The target was a DUF3168 domain-containing protein from an Acidobacteriota bacterium, and its chosen site posed a mixed chemical problem. Hydrophobic side chains (P63, L64, L104, L106, F141, L143) lay among arginines (R8, R60, R61, R135, R140), with an acidic residue, D98, at one edge and a glycine-containing loop, G102 and G103, nearby. A binder had to cover the greasy surface while giving the charges suitable partners. The starting minibinder did this with two helices, its first and third.

Target sequence: MADSYTERVLQAVVAALDGAGKPAGVTVNRSRRQSVEKSQLPMISVYPIREEVTRATDQRRSPLVERRLRVEVKCRVVGDDQDNDALRKWAVQSLMTDQSLGGLALEIVEESTDWDADDATDADYSVAAVDFVVRYSTSRFNLENKS

Starting binder sequence: SEELAKAVAEVLEKLQAAAASAKGNEKAAKDSRKKLRKIIKEAKKLGDKDFARDLYDYLIETLKNRIKYFENKGMNKEAAEAKKELKELIKEAQ

This is the structural model for those sequences.
Amino acid sequence: MADSYTERVLQAVVAALDGAGKPAGVTVNRSRRQSVEKSQLPMISVYPIREEVTRATDQRRSPLVERRLRVEVKCRVVGDDQDNDALRKWAVQSLMTDQSLGGLALEIVEESTDWDADDATDADYSVAAVDFVVRYSTSRFNLENKS
Amino acid sequence: SEELAKAVAEVLEKLQAAAASAKGNEKAAKDSRKKLRKIIKEAKKLGDKDFARDLYDYLIETLKNRIKYFENKGMNKEAAEAKKELKELIKEAQ
């Protein structure tokens, strides 16, 4: 019933992108689908790529576990790369305004942008997939959220 | 001890839930940090220096990030309050 810490982080990323100042007509979703109709654009899609867990040594038995979650923020617009640059800049600015993600994260780091992320056959739109790494901590026990 | 680690897990869940709310619940977050500080003091009494250090490092980093957020938003009263709490934490961690 309760969301995992990973899901809470993803929801907070979506909330930051879906917040005040979002450009008109932009939808923010969790979809991994590459095939989209032009009527759905502009859009930003958010999804996890990989989470790495850093453990303290067994002898120390730290109460905390640090996690590094790679999140892809995919910006798609009708138009060219210049048009997509504006959306990409908004997405980066939105997330970097509060690198603590409301207190859920220790930091957010912009890591890469891939302009060749989709196998697009339609020259009418542009894709920019921006990867961020969100560093955050959970308890060693990872409390059960299901009852 | 394992009991303290379980107590940390419970309080950390509350802290993260407060942070996950759309508006952020600074009062609930502060109350949760206060509970963590009590757990840290118990760990110190038991001689578990590494346990205490890890939690202090986490709390200090978390507060530093909240201060940056408050300053970026021009929330000067909230920033000043958090800076006072951070000073207390740093002194306790020594």
């Amino acid at each position: 019933m309760a969301d995992s810490y990973t899901e809470r982080v993803l929801q907070a990323v979506v909330a930051a992108l879906d917040g005040a100042g979002k450009p008109a007509g932009v939808t923010v979703n969790r979809s991994r689908r590459q095939s989209v109709e032009k009527s759905q654009l502009p859009m930003i899609s958010v999804y996890p790529i990989r989470e790495e867990v850093t453990r303290a040594t067994d002898q120390r038995r730290s109460p905390l576990v640090e996690r590094r979650l790679r999140v892809e923020v995919k910006c798609r617009v009708v138009g060219d790369d210049q048009d997509n640059d504006a959306l990409r800049k908004w997405a980066v600015q939105s997330l970097m305004t509060d690198q603590s993600l409301g207190g859920l994260a220790l930091e957010i780091v912009e890591e890469s942008t891939d302009w060749d992320a989709d196998d697009a056959t339609d020259a009418d739109y542009s894709v920019a997939a921006v990867d961020f790494v969100v560093r955050y901590s959970t308890s060693r026990f990872n409390l059960e959220n299901k009852s | 001890s394992e009991e303290l680690a379980k107590a940390v897990a419970e309080v950390l869940e509350k802290l993260q839930a407060a942070a996950a709310s759309a508006k952020g619940n600074e009062k609930a977050a502060k109350d949760s940090r206060k509970k963590l500080r009590k757990i840290i003091k118990e760990a110190k009494k038991l001689g578990d220096k590494d346990f205490a250090r890890d939690l202090y490092d986490y709390l200090i980093e978390t507060l530093k990030n909240r201060i940056k957020y408050f300053e970026n938003k021009g929330m000067n009263k909230e920033a000043a309050e958090a800076k006072k709490e951070l000073k207390e934490l740093i002194k306790e961690a020594q």

Every structure and outcome described here was computed by a structure prediction model; none has been tested at the bench. Each trial was compared with the best design so far, which changed only when a trial improved on it.

Trial 1 combined A5F and Q16H, both on the binder's first helix. Evaluated together, these replacements gave a binder predicted to bind far more strongly than the starting design, and both were carried forward. A5 had touched only target F141, whereas F5 also reached R61, S62 and P63. Q16 had packed on Y5 and L104, with hydrogen bonds to Y5 and the backbone of S137; H16 kept the packing and the backbone bond but lost the bond to Y5. The larger aromatic surface at position 5 probably suited this greasy patch, though the trial could not divide the credit.

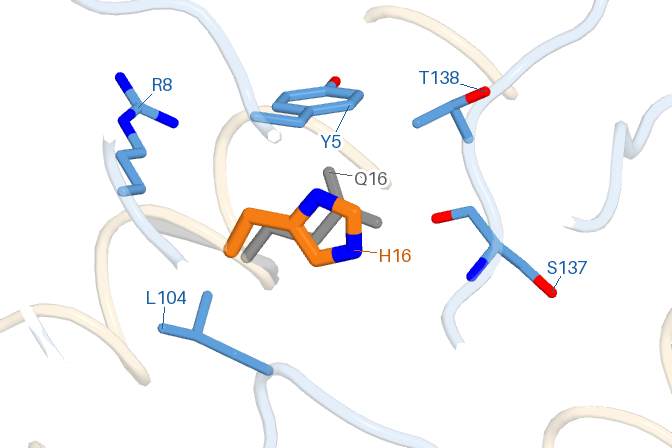
Close-up of Q16H, with the old side chain in gray, the new one in orange and target residues Y5, R8, L104, S137 and T138 in blue. The close-ups each come from a single predicted structure, whose polar contacts are dashed; only those that persist from model to model count as bonds in the text.

Trial 2 tested A9R, also on the first helix. Probably, this replacement left the binder holding the target less tightly, so A9 was retained. The alanine had packed on target F141 and L143. In the model, R9 touched S139 and F141 but lost L143, and neighboring binder residue K6 lost its packing on F141. A likely reason is that a long, charged side chain was a poor match for a largely hydrophobic pocket.

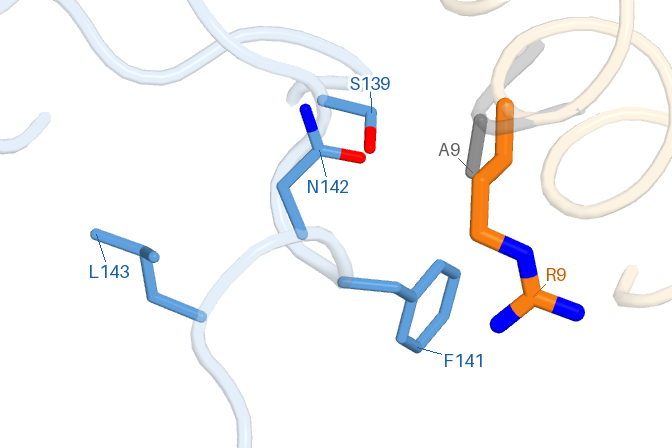
Close-up of A9R beside target residues S139, F141, N142 and L143.

Trial 3 tested Y69A on the third helix. Judged against the best design so far, it conferred improved predicted binding, and A69 was carried forward. Both side chains packed on target D98. With alanine in place, however, binder N72 gained a hydrogen bond to the backbone of T97, and binder K73 formed a salt bridge with D98. A salt bridge between binder D50 and target R60 was lost. The smaller side chain may have left more room for the polar neighbors to engage this edge.

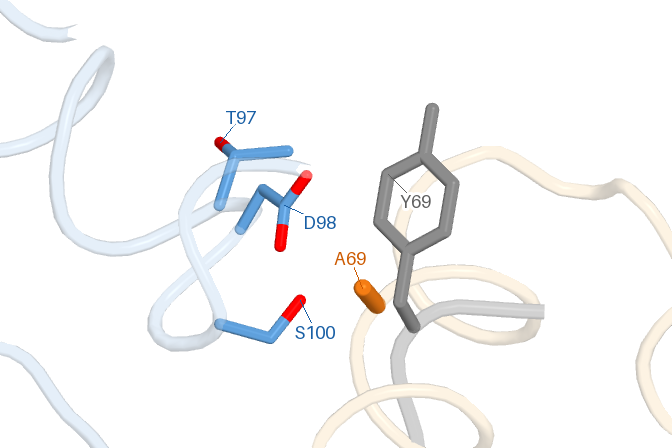
Close-up of Y69A with target residues T97, D98 and S100.

Trial 4 combined E13D on the first helix with T62L and N65M on the third. When all three were introduced into the best design so far, predicted binding was improved, and they were carried forward together. D13 kept the salt bridge to target R8 but gave up E13's hydrogen bond to Y5. T62 had made only slight contact with L106; L62 packed on both G103 and L106. N65 had bonded to the backbone of L106, whereas M65 packed across Q99, S100, L106 and E107. Added nonpolar surface near L106 plausibly helped, but no single replacement could be credited.

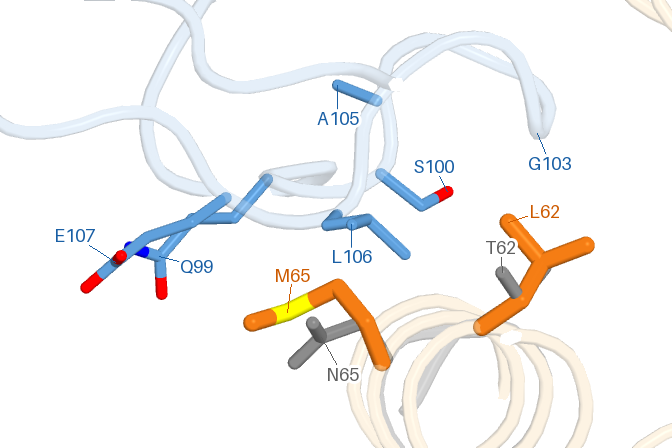
Close-up of N65M and T62L with target residues Q99, S100, G103, A105, L106 and E107.

Trial 5 paired V8K and A19G on the first helix. Under these replacements, the interface was predicted to become far weaker, and neither was kept. V8 had packed on target P63, and A19 on G103 and L104. The model gave no dependable placement for the altered binder, so its new contacts could not be read. Putting a charge where valine had met proline may have contributed, but the effect of A19G was not separated.

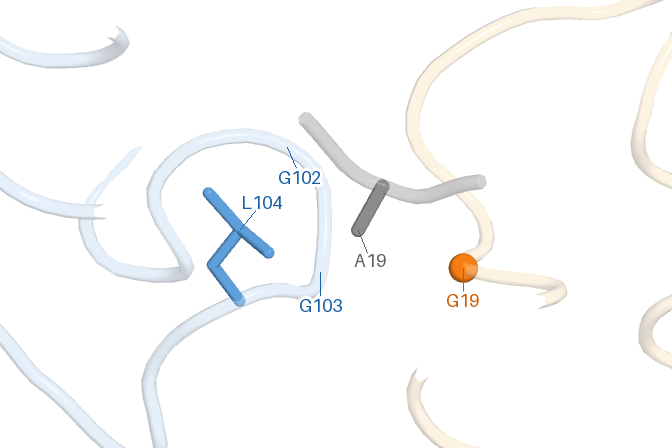
Close-up of A19G near target residues G102, G103 and L104.

Trial 6 tested H16Y. Relative to the best design so far, it seemed to disfavor complex formation strongly in the prediction, and H16 stayed. By this stage H16 packed on target Y5, R8 and L104 and hydrogen-bonded to R8. No trustworthy arrangement was predicted for Y16. Both side chains are aromatic, so aromaticity alone was not enough; the larger tyrosine may have fitted poorly here.

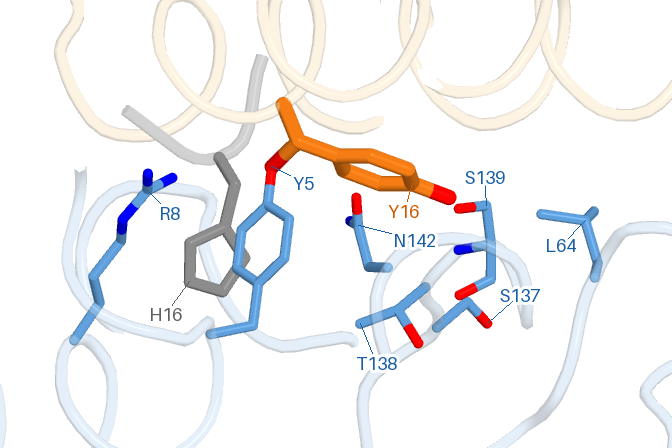
Close-up of H16Y with target residues Y5, R8, L64, S137, T138, S139 and N142.

Trial 7 combined A17S and A19V on the first helix with D54E on the third. Evaluated as a set, they gave a binder predicted to bind more weakly than the best design so far, and all three were dropped. S17 gained a hydrogen bond to target R8, and V19 added G102 to the packing on G103 and L104. E54 kept the hydrogen bond to S62 and packed on S62 and P63, but lost D54's salt bridge with R60. That lost charge pairing may have outweighed the gains, although the replacements were not tested separately.

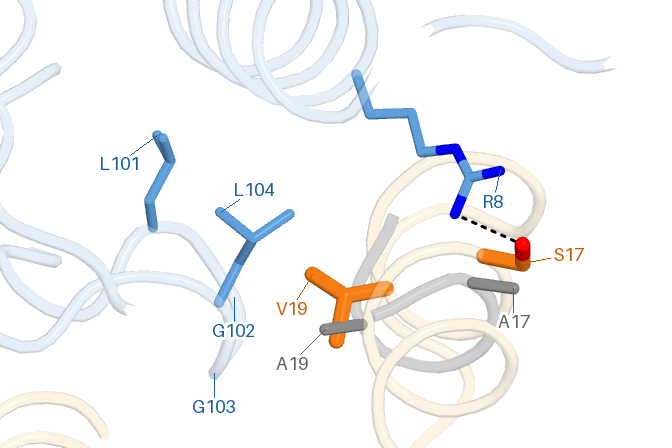
Close-up of A19V and A17S with target residues R8, L101, G102, G103 and L104.

Trial 8 tested D13N. Probably, this replacement left the binder holding the target far less tightly, so D13 remained. The aspartate had formed a salt bridge with target R8. Asparagine is similar in size but uncharged, and the model no longer settled on a credible complex. Loss of the negative charge facing arginine is the simplest explanation.

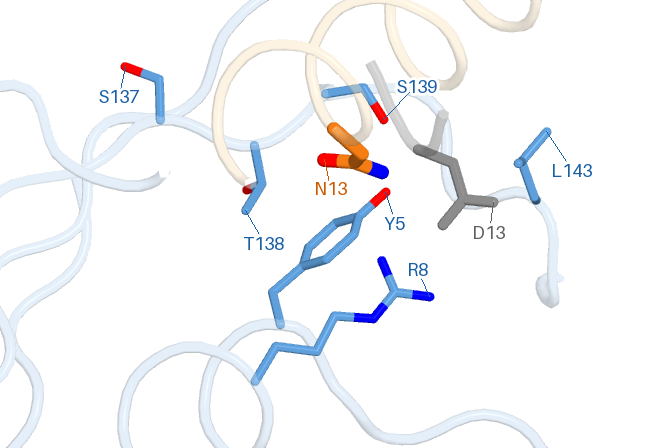
Close-up of D13N laid onto the earlier design's pose, with target residues Y5, R8, S137, T138, S139 and L143.

Trial 9 tested A69V. Judged against the best design so far, it conferred essentially no change in predicted binding, and A69 was kept. Valine still packed on target D98, but N72 lost its hydrogen bond and packing at T97, and K73 lost its packing on D98. Those losses would suggest a weaker complex, so the contacts do not explain the even result.

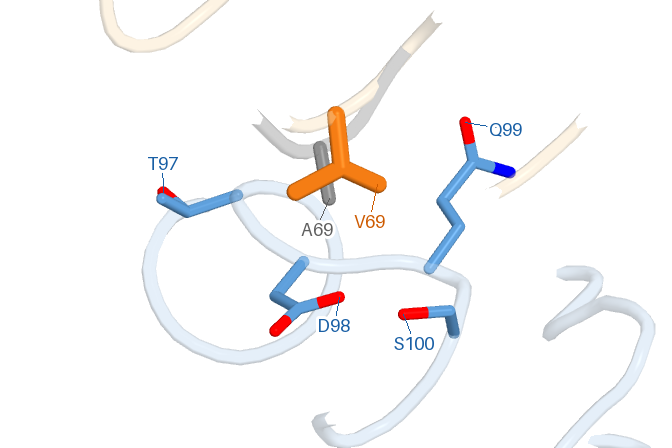
Close-up of A69V with target residues T97, D98, Q99 and S100.

Trial 10 tested A20Q on the first helix. When it was introduced into the best design so far, predicted binding was left essentially unchanged, and A20 was kept. The alanine had packed on target L104. Q20 retained that contact, packed on R8, and added hydrogen bonds to the backbone of R8 and to target Q11. Holding a flexible side chain in place may have cost about as much as the new bonds returned.

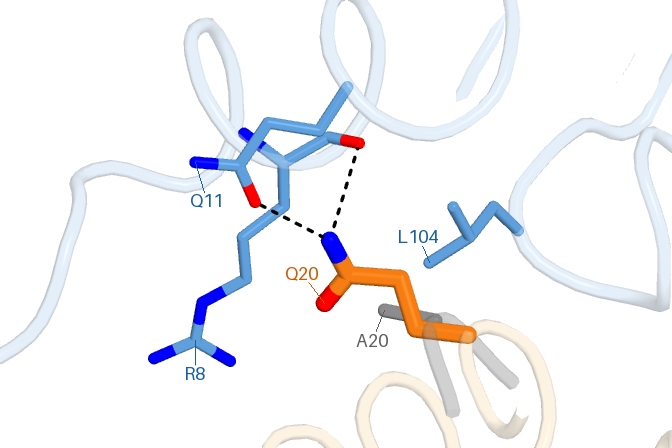
Close-up of A20Q with target residues R8, Q11 and L104.

Trial 11 combined F51M, M65F and R66N on the third helix. Under this set, the interface was predicted to become far weaker, and none was adopted. M51 still packed on target P63. F65 shifted the packing toward G102, A105 and I108 while keeping L106 and E107, but lost Q99 and S100. N66 still packed on G102 but lost R66's salt bridge with D98 and hydrogen bond to S100. Removing the positive charge opposite D98 may have hurt, though the three effects remained entangled.

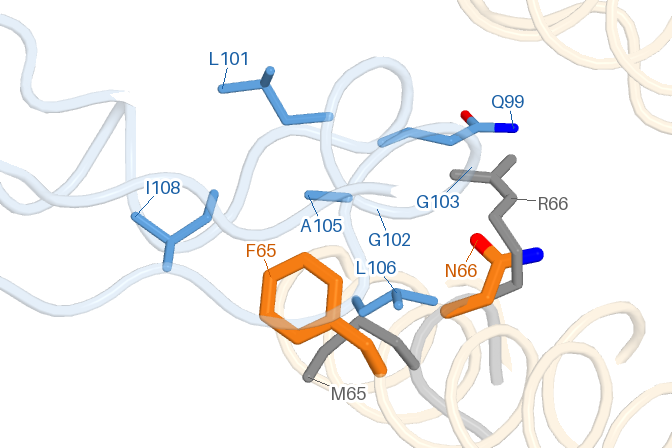
Close-up of M65F and R66N with target residues Q99, L101, G102, G103, A105, L106 and I108.

Trial 12 tested A69Y, restoring the starting residue in the improved background. Relative to the best design so far, it seemed to disfavor complex formation in the prediction, so A69 stayed. Y69 packed on target T97 and D98, but M65 lost its packing on S100 and L106, and N72 lost its hydrogen bond to the backbone of T97. As in trial 3, the bulky ring appeared to disturb its neighbors.

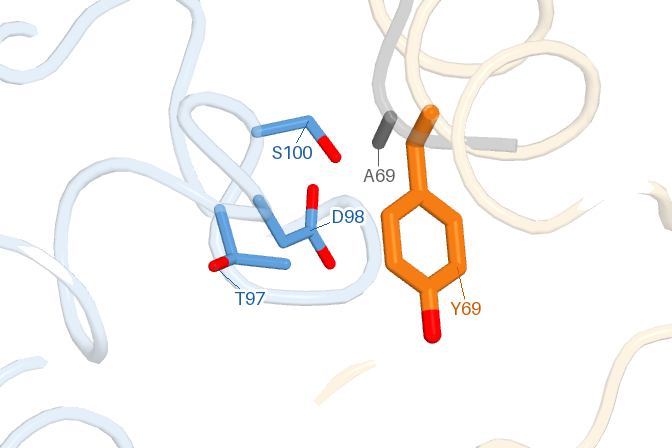
Close-up of A69Y with target residues T97, D98 and S100.

Trial 13 tested A17V on the first helix. Evaluated alone, this replacement gave a binder predicted to bind far more weakly than the best design so far, and it was rejected. Alanine and valine both made only marginal contact with target R8. Elsewhere, A9 lost its packing on F141 and L143, and E10 lost L143. These modest changes do not clearly account for so large a drop.

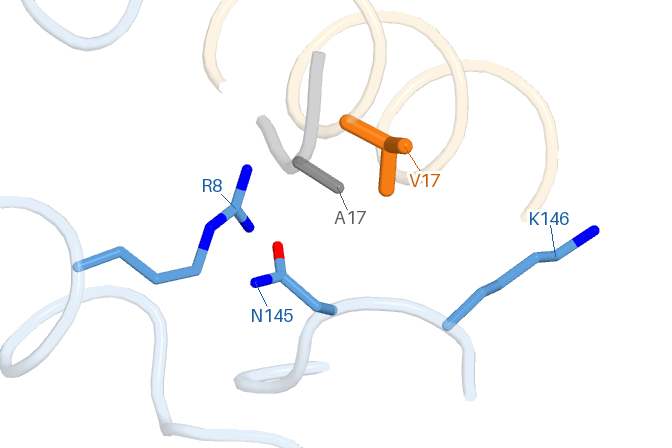
Close-up of A17V with target residues R8, N145 and K146.

Trial 14 paired L12M on the first helix with Y58F on the third. Probably, these replacements left the binder holding the target just as tightly, and the existing residues were kept. M12 added target L64 and T138 to L12's packing on S139. F58 preserved Y58's packing on L64, L106 and S137, which suggests that the tyrosine hydroxyl mattered little. The losses at A9 and E10 matched those in trial 13, yet here the prediction held steady.

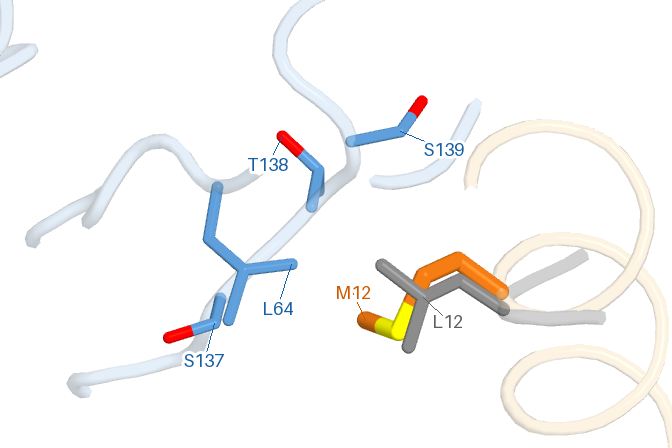
Close-up of L12M with target residues L64, S137, T138 and S139.

Trial 15 combined H16L, Y58K and E61I. Judged against the best design so far, the set conferred greatly diminished predicted binding, and it was discarded. It replaced H16, which engaged target Y5, R8 and L104; Y58, which packed on L64, L106 and S137; and E61, which packed on L106 and formed a salt bridge with R135. No reliable new contacts emerged. Losing polar and charged partners while placing lysine near leucines was probably unfavorable, but the individual contributions are unknown.

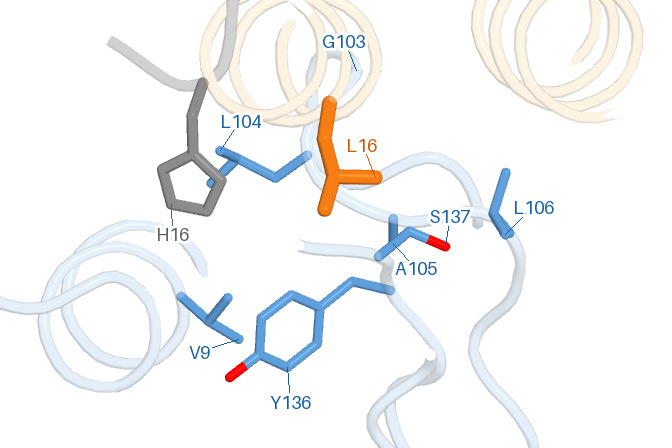
Close-up of H16L laid onto the earlier design's pose, with target residues V9, G103, L104, A105, L106, Y136 and S137.

Trial 16 paired A17E with D54F. When both were introduced into the best design so far, predicted binding was greatly weakened, and neither was kept. A17 had made little contact with target R8, while D54 had formed a salt bridge with R60 and a hydrogen bond to S62. The model offered no convincing pose for the pair. Replacing an acid beside R60 with an uncharged ring may have been costly, but A17E could also have contributed.

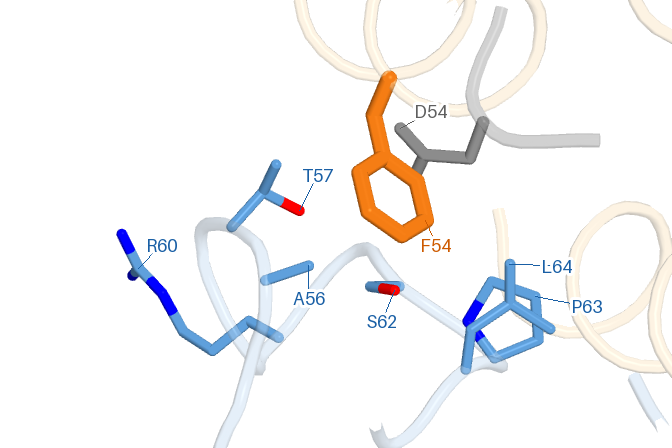
Close-up of D54F with target residues A56, T57, R60, S62, P63 and L64.

The overall best was therefore the design reached in trial 4, carrying A5F, E13D, Q16H, T62L, N65M and Y69A. It was predicted to bind far more strongly than the starting design.

Final binder sequence: SEELFKAVAEVLDKLHAAAASAKGNEKAAKDSRKKLRKIIKEAKKLGDKDFARDLYDYLIELLKMRIKAFENKGMNKEAAEAKKELKELIKEAQ

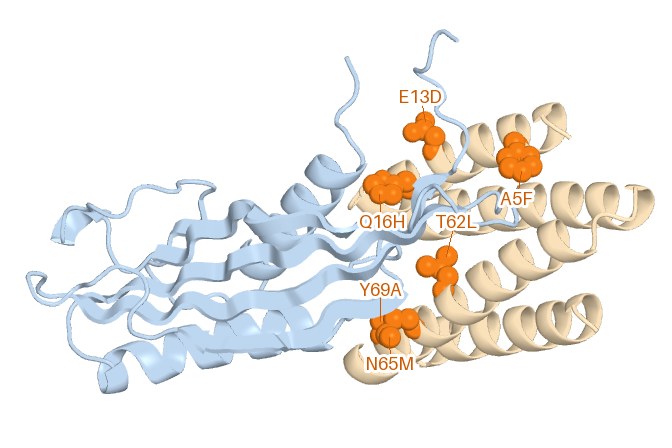
The whole final complex, with the target in pale blue, the binder in pale orange and side chains that differ from the start shown as orange spheres.

For this target, the predictions favor a binder that pairs nonpolar packing with well-placed charge. On the first helix, they favor a broad aromatic at position 5 against P63 and F141, a small residue at 9, and an acid at 13 facing R8. Histidine at 16 is the best-supported choice, and alanine at 17 is the safest, since valine alone was predicted to be costly. On the third helix, leucine at 62 and methionine at 65 belong to the favored combination around L106, though their separate value is unproven. Position 69 favors a small side chain: alanine and valine came out even, while tyrosine fared worse. Retaining D54 near R60, E61 near R135 and R66 near D98 is prudent, but those positions changed only in combinations. Above all, the predictions advise against removing the acid opposite R8, placing arginine in the F141 and L143 pocket, or assuming that an added contact will strengthen the complex.